# Side-chain replacements in a nanobody against carboxymuconolactone decarboxylase

A helical methionine marked the site on the target, a bacterial carboxymuconolactone decarboxylase, and the framework of the starting nanobody closed around it. All structures and effects described here were predicted by a structural model and, although plausible, remain unverified.

Target sequence: MKNQPPKRFTIFMDKYPEIANAYSALGDSVHKAGPLDEKTRALIKVAISGGARMEGAFHSHIKKARMLGVTREEVEHIVFLTLPTLGFPSMMTLLSWVEDLYKKK

Starting binder: QVQLVETGGGLVQPGGSLRLSCTASGFTFSNRDMNWVRQAPGKGLEWLSGIKPDAITTSYADSVKGRFTISRDNAKNTLYLQMNSLQPDDTAVYFCARLHMYGFDFFPDPDEYWGQGTQVTVSS

Structure prediction before any mutation:
């Protein structure tokens, strides 16, 4: 099965290598800046992208978190933790995005 | 077109070793993060190890640290995984993946691409 990334993203990375390399280096520095372990960092990124309502990023971080051993129950708990701060409609949106991701598998 | 082709899987006894290879084409291999990921029967994907373009900066999941060694040859567009001290619970399909585990938060991740996988079976 063929899996092709969007061509314009590949073109951007090849055309602007200084920007791409700088962005990658920033991510590496942030990743190493503190004591949190890989699984904990992954869970936090799910929460951040969910709070920002970035559906694509939210799905991407959940996929990566799953590869690090994060369970569906742990992802749902993150979604529930948003309720007191984000409100019920926002939490239900995030929960529906979790459901969509696991249903498509 | 991008291709990632894994080889080197097979049947091995507990305590044995295997070396997996992944040949890449259709993209600039030497400037991309590369990873090994496995999927045991009936289980989800498990990230095992990653290596940066410099071929020096590596990371490992706790489950394989000390037993597996990731490496790359940028001149040959090839990623390697040396697996030592194999046990039955290492039985899985092993995938070569171009993937950012951190750093790039584009959505969808434009770099994400997977090979077809190679079967490793450790039988006692």
């Amino acid at each position: 099965m063929k899996n092709q990334p969007p061509k314009r993203f590949t073109i951007f990375m090849d055309k602007y290598p200084e920007i791409a390399n700088a962005y990658s280096a920033l991510g590496d520095s942030v990743h190493k800046a503190g004591p949190l372990d890989e699984k904990t960092r992954a869970l936090i990124k799910v929460a951040i992208s969910g709070g920002a309502r970035m559906e694509g990023a939210f799905h991407s971080h959940i996929k990566k978190a799953r590869m690090l051993g994060v369970t569906r129950e742990e992802v749902e708990h993150i979604v529930f933790l948003t309720l007191p701060t984000l409100g019920f409609p926002s939490m239900m949106t995030l929960l529906s995005w979790v459901e969509d991701l696991y249903k498509k598998k | 077109q991008v291709q990632l082709v894994e080889t080197g899987g097979g049947l091995v006894q507990p305590g044995g070793s295997l070396r997996l290879s992944c040949t890449a084409s259709g993209f600039t291999f030497s400037n991309r993060d590369m990873n090994w990921v496995r999927q045991a029967p009936g289980k989800g994907l498990e990230w095992l190890s990653g290596i940066k373009p410099d071929a020096i900066t590596t990371s490992y999941a706790d489950s394989v640290k000390g037993r597996f060694t990731i490496s790359r040859d940028n001149a040959k567009n090839t990623l390697y995984l040396q697996m030592n001290s194999l046990q039955p619970d290492d039985t899985a399909v092993y995938f070569c993946a171009r993937l950012h585990m951190y750093g790039f938060d584009f959505f969808p991740d434009p770099d994400e691409y997977w090979g077809q996988g190679t079967q490793v079976t450790v039988s006692s």

Numbering is sequential along each chain, not by an antibody scheme. Every replacement was made in the binder, on the running best, which was initially the starting design.

## G103E

Gly103 in CDR3 grazed target Tyr23, Gly27 and Lys45. Once G103E was introduced, the nanobody became a weaker predicted binder. The glutamate only brushed target His61 and Lys64, suggesting that this position needed the small size or flexibility of glycine.

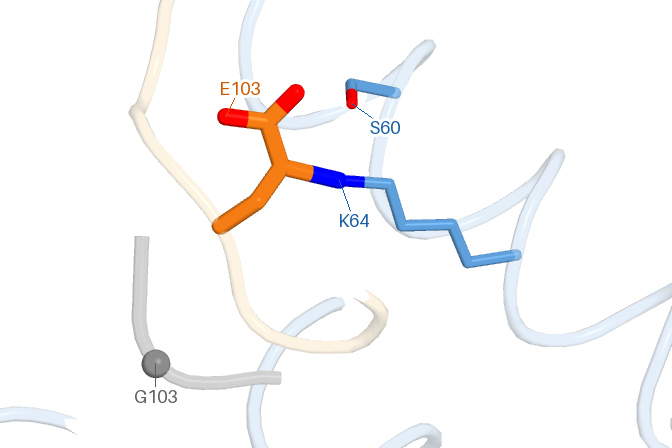
G103E near target Ser60 and Lys64, with the old binder laid onto the new pose (old side chain gray, new orange, target residues blue). Here and below, any dashes link polar atoms that lie close in one sampled model; the text follows the consensus of the predictions, so the two can differ.

## D105L

Asp105 in CDR3 rested against target His61. With D105L, predicted binding weakened. Leucine lay loosely by target Tyr23, Ala57 and His61. Although hydrogen bonds formed elsewhere, an acid probably suited the polar surroundings of the histidine better.

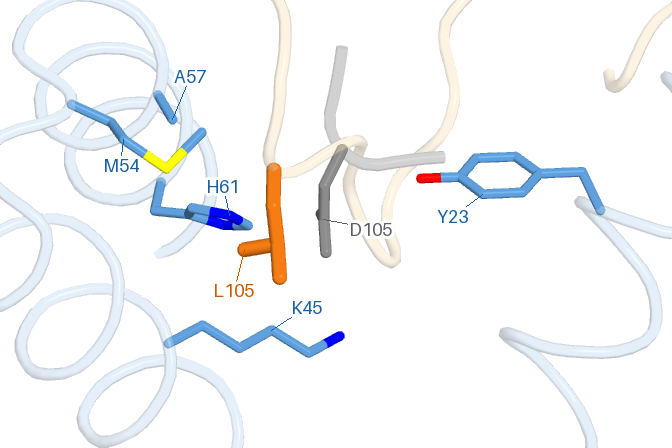
D105L with target Tyr23, Lys45, Ala57 and His61.

## M101F, F104G, F107D and P110L

In CDR3, Met101 contacted target Lys64 and Leu68, Phe104 target Tyr23 and Ser24, Phe107 target Met54, and Pro110 target Phe9. Modeling suggested that, upon these four replacements, the binder lost much of its affinity. No reliable pose emerged. Removing two aromatic rings may have cost hydrophobic contact, but no single cause was isolated.

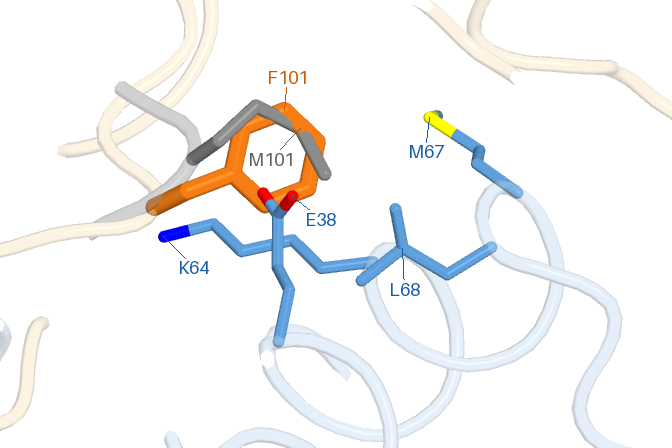
M101F with target Glu38, Lys64, Met67 and Leu68.

## M101L

Met101 lay against target Lys64 and Leu68. Once M101L was introduced alone, the design was predicted to bind more weakly. Its placement was uncertain, so a preference for unbranched, flexible methionine could only be inferred.

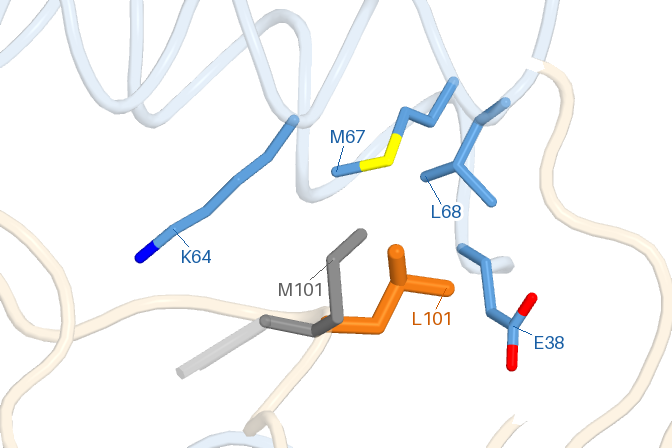
M101L with target Lys64, Met67 and Leu68.

## G103F

Gly103 sat lightly against target Tyr23, Gly27 and Lys45. With G103F, computed binding weakened. The complex could not be modeled reliably, but the result, like that for glutamate, suggested little room for a side chain.

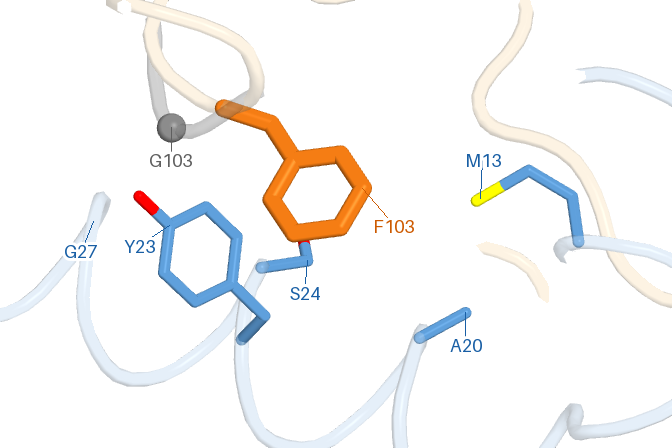
G103F with target Ala20, Tyr23, Ser24 and Gly27.

## Y102F, G103R, F104Y and D109L

On either side of Gly103, Tyr102 contacted target Asp28 and His31, and Phe104 target Tyr23 and Ser24. Asp109 skimmed target Ser60 and Lys64. Modeling suggested that, upon these CDR3 replacements, affinity fell sharply. No dependable pose explained the loss, although giving up Gly103 may have contributed.

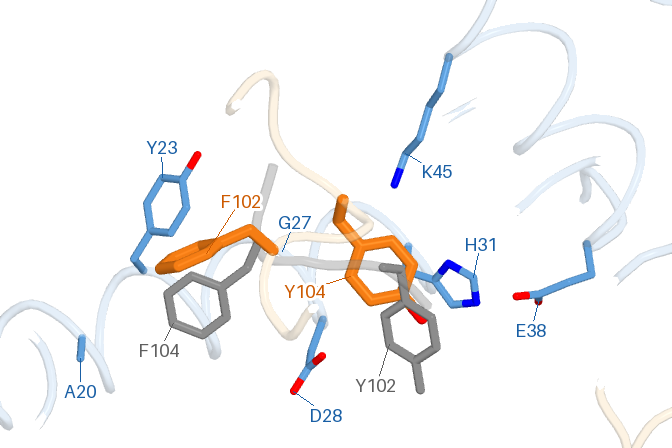
F104Y and Y102F, laid onto the earlier design's pose, with target Tyr23, Asp28 and His31.

## D105E

Asp105 leaned on target His61. Once D105E was introduced, the nanobody became a tighter predicted binder and the new running best. Glutamate kept that contact and added a salt bridge to target Lys45, probably because its extra methylene brought the charge within reach.

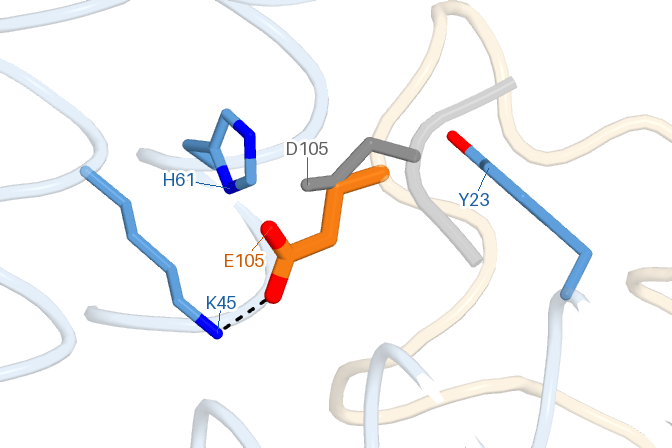
D105E with target Tyr23, Lys45 and His61.

## Y102W

Tyr102 lay across target Asp28 and His31. With Y102W, modeled binding weakened. Tryptophan contacted target Ser24, Gly27 and His31 and hydrogen-bonded to Asp28 and, through its backbone, Lys45. However, the pose moved, separating binder Phe104 from target Ser24 and loosening binder Glu105 from target His61, which may have outweighed the gains.

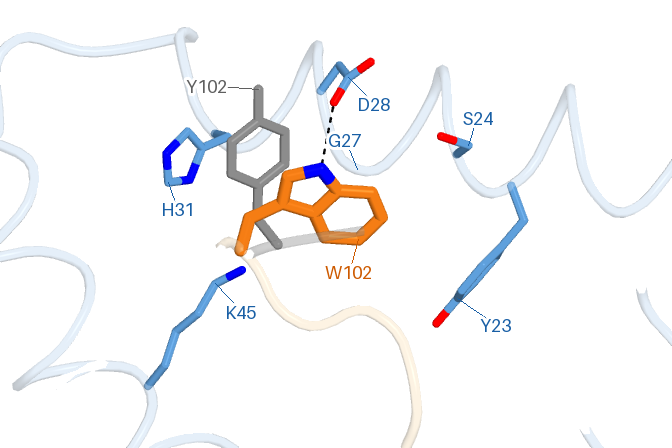
Y102W with target Ser24, Gly27, Asp28 and His31.

## K52R, F104L, F106Y and P108T

Lys52 in CDR2 paired with target Asp28. In CDR3, Phe104 contacted target Phe9, Met13, Ala20, Tyr23 and Ser24, Phe106 met target Tyr23, and Pro108 grazed target Gly56. Modeling suggested that, upon these replacements, the binder lost considerable affinity. In a shifted pose, Arg52 kept the salt bridge, Tyr106 moved to target Phe9 and Ala57, and Thr108 stayed peripheral. Leu104 lost target Ala20 and Ser24, possibly part of the cost.

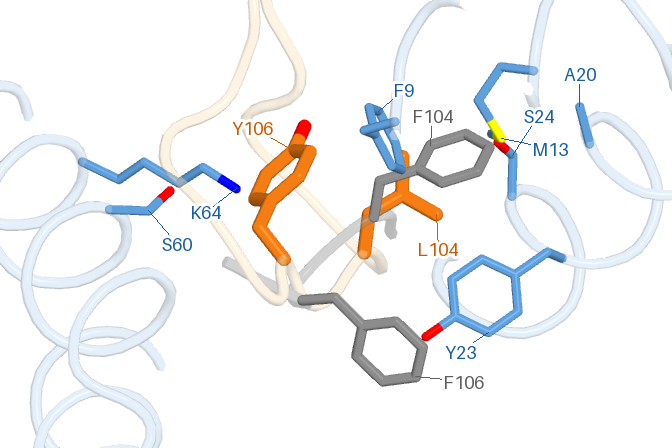
F104L and F106Y with target Phe9, Met13, Tyr23 and Ser24.

## F104L

Phe104 spanned target Phe9, Met13, Ala20, Tyr23 and Ser24. Once F104L was introduced alone, the design became a weaker binder in the model. Leucine retained only target Tyr23, suggesting that this broad, largely nonpolar patch needed the reach of a ring.

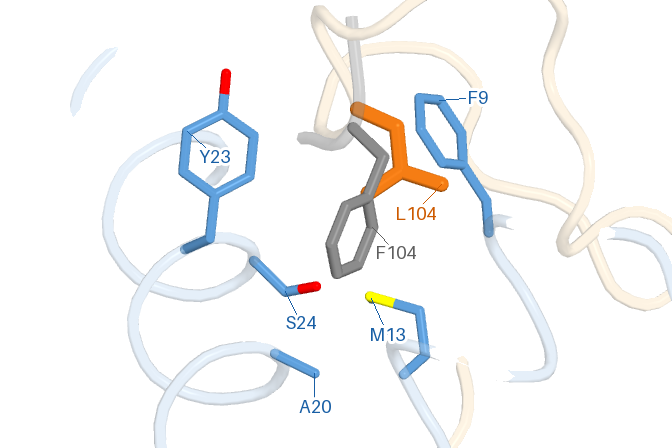
F104L with target Phe9, Met13, Ala20, Tyr23 and Ser24.

## F106G

Phe106 rested on target Tyr23. With F106G, predicted binding improved, and the replacement joined D105E in the running best. Glycine only skimmed target Met54 and Ala57, but the binder resettled: its Arg32 and His100 reached target Phe9, and Arg32 hydrogen-bonded to target Thr10. Removing the ring probably freed neighboring residues to fit better.

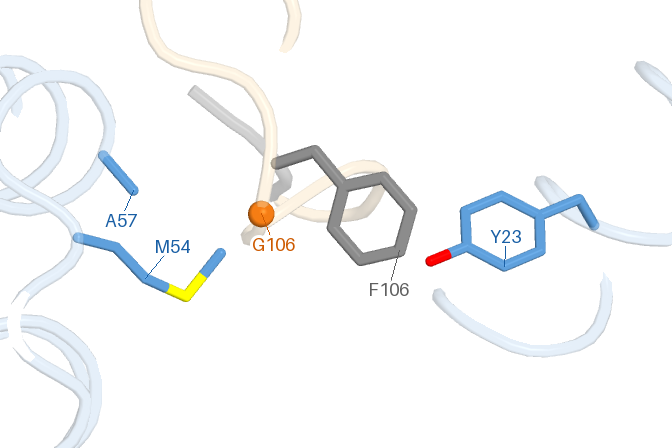
F106G with target Tyr23, Met54 and Ala57.

## L99F, H100F, Y102W and E105D

In CDR3, Leu99 grazed target Met67, His100 contacted target Phe9 and Lys64, Tyr102 target Asp28 and His31, and Glu105 target Lys45 and His61. Modeling suggested that, upon these replacements, the binder gained affinity, and all four entered the running best.

Phe99 packed against target Met67, Phe100 added target Met13, and Trp102 hydrogen-bonded to target Asp28. Asp105 kept the contacts of glutamate, including the salt bridge. Fuller hydrophobic packing was a plausible cause, but credit could not be assigned. Y102W had been unfavorable alone, so its effect may have depended on its neighbors.

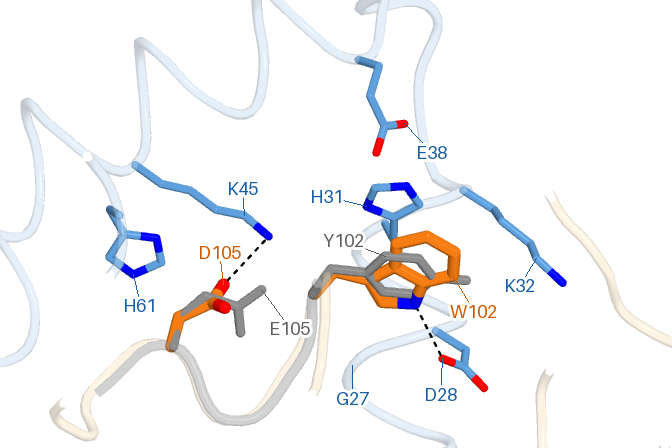
E105D and Y102W with target Asp28, His31, Lys45 and His61.

## R32Y

Arg32 in CDR1 engaged the target's Thr10 backbone and Met13 and formed a salt bridge with its Asp14. Once R32Y was introduced, the nanobody was expected to bind more weakly. Tyrosine kept target Met13 and hydrogen-bonded to Asp14, apparently a poor substitute for the charge pair.

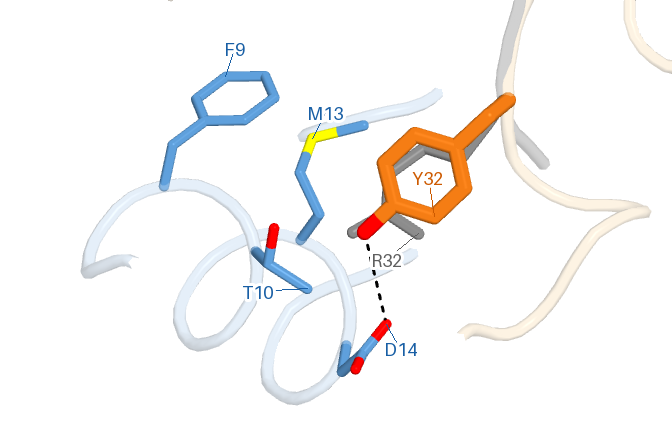
R32Y with target Thr10, Met13 and Asp14.

## D105T

Asp105 paired with target Lys45 and made a backbone hydrogen bond to target His61. With D105T, predicted binding weakened greatly. Threonine still touched the histidine but lost both bonds, which, together with the leucine result, pointed to a need for negative charge.

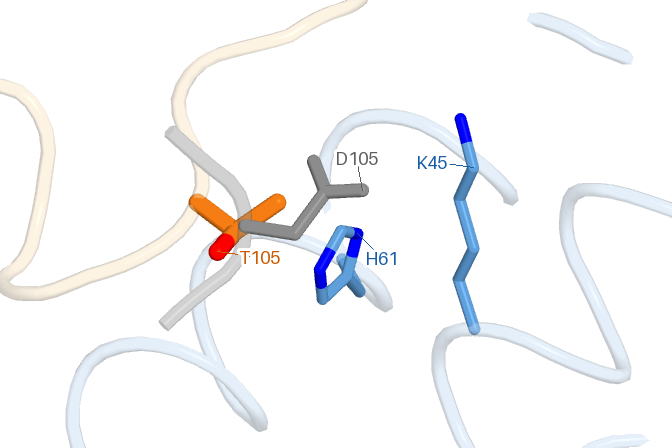
D105T with target Lys45 and His61.

## T57W

Thr57 in CDR2 scarcely reached target Lys32. Modeling suggested that, upon T57W, the binder retained about the same affinity, and the replacement was not kept. Tryptophan lay against target Asp28 and Lys32, but covering these charged residues probably offered little hydrophobic benefit.

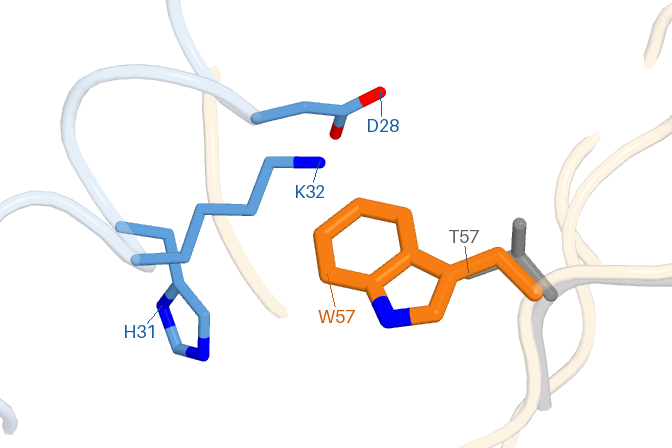
T57W with target Asp28, His31 and Lys32.

## K52N, G106M, D111T and Y113E

Lys52 paired with target Asp28. In CDR3, Gly106 skimmed target Met54 and Ala57, Asp111 contacted target Phe9 and Thr10, and Tyr113 had no lasting partner. Once these replacements were introduced, the design became a far weaker predicted binder. Asn52 reduced the salt bridge to a hydrogen bond, and the other new residues made no stable target contact. The losses at positions 52 and 111 may both have mattered.

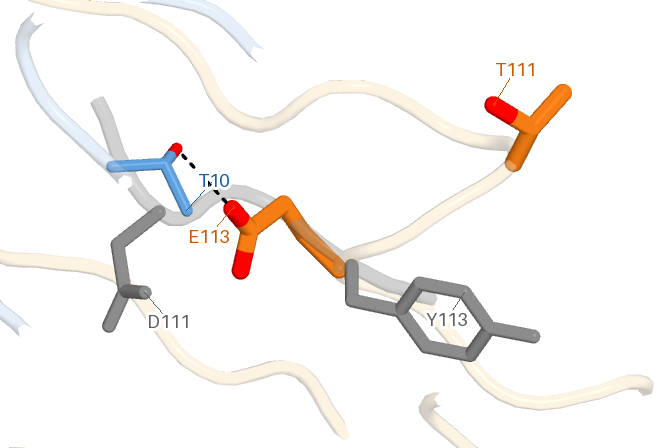
D111T and Y113E with target Thr10, the old binder laid onto the new pose.

## M101Q, F104M, D105V and G106N

Met101 contacted target Lys64 and Leu68, Phe104 the patch around target Tyr23, and Asp105 target Lys45 and His61, while Gly106 lay near target Met54. With these replacements, computed binding weakened severely. No trustworthy pose was obtained, although the loss agreed with earlier single replacements at positions 101, 104 and 105.

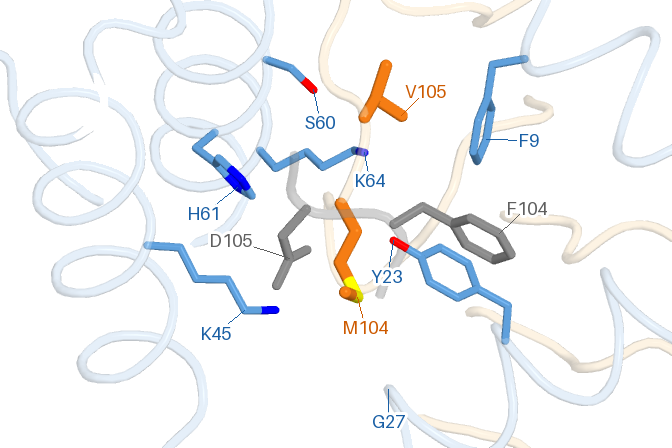
F104M and D105V with target Phe9, Tyr23, Lys45 and His61.

## R32K, W102T, D105Y and D109T

Arg32, Asp105 and Asp109 formed salt bridges with target Asp14, Lys45 and Lys63, respectively, and Trp102 contacted target Asp28 and His31. Modeling suggested that, upon these replacements, the binder lost much of its affinity. The pose changed, with Lys32 and Thr102 keeping those partners. Tyr105 and Thr109 lost their salt bridges, a likely but unisolated cause.

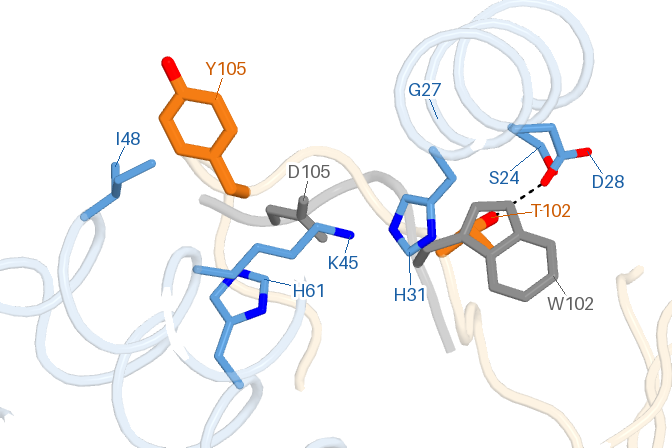
D105Y and W102T with target Asp28, His31, Lys45 and His61.

## The final design and what the target favored

The best design carried L99F, H100F, Y102W and F106G, with position 105 returned to aspartate. It was predicted to bind far better than the starting nanobody, through a confidently modeled interface.

Final binder: QVQLVETGGGLVQPGGSLRLSCTASGFTFSNRDMNWVRQAPGKGLEWLSGIKPDAITTSYADSVKGRFTISRDNAKNTLYLQMNSLQPDDTAVYFCARFFMWGFDGFPDPDEYWGQGTQVTVSS

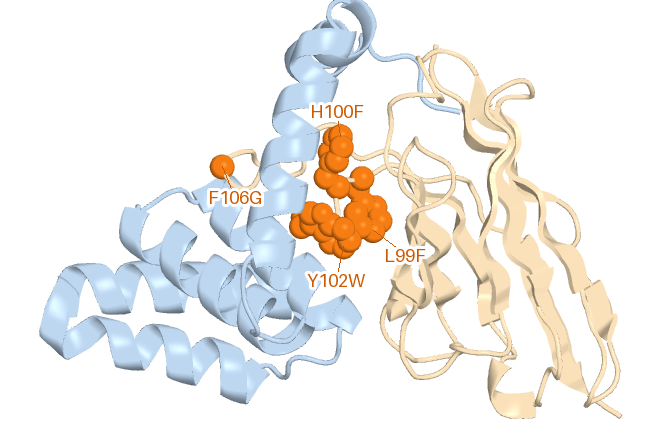
The final complex, with the target pale blue, the binder pale orange and side chains differing from the start as orange spheres.

The predictions favored hydrophobic cover over two parts of the target. Binder Val37, Leu45, Trp47 and Phe99 surrounded target Met67, with flexible Met101 against target Lys64 and Leu68. The rings of binder Phe100 and Phe104 covered target Phe9 and Met13. Complementary charges accompanied this packing, most clearly an acid at binder position 105 for target Lys45 and arginine at 32 for target Asp14. Binder Lys52 and Asp109 paired with target Asp28 and Lys63, although neither was tested alone.

Glycine was favored at binder positions 103 and 106. The predictions argued against adding a side chain at 103, shrinking Phe104, replacing Met101 with leucine, or removing the charge at 32 or 105. Extra contacts from a bulky residue did not in themselves improve predicted binding.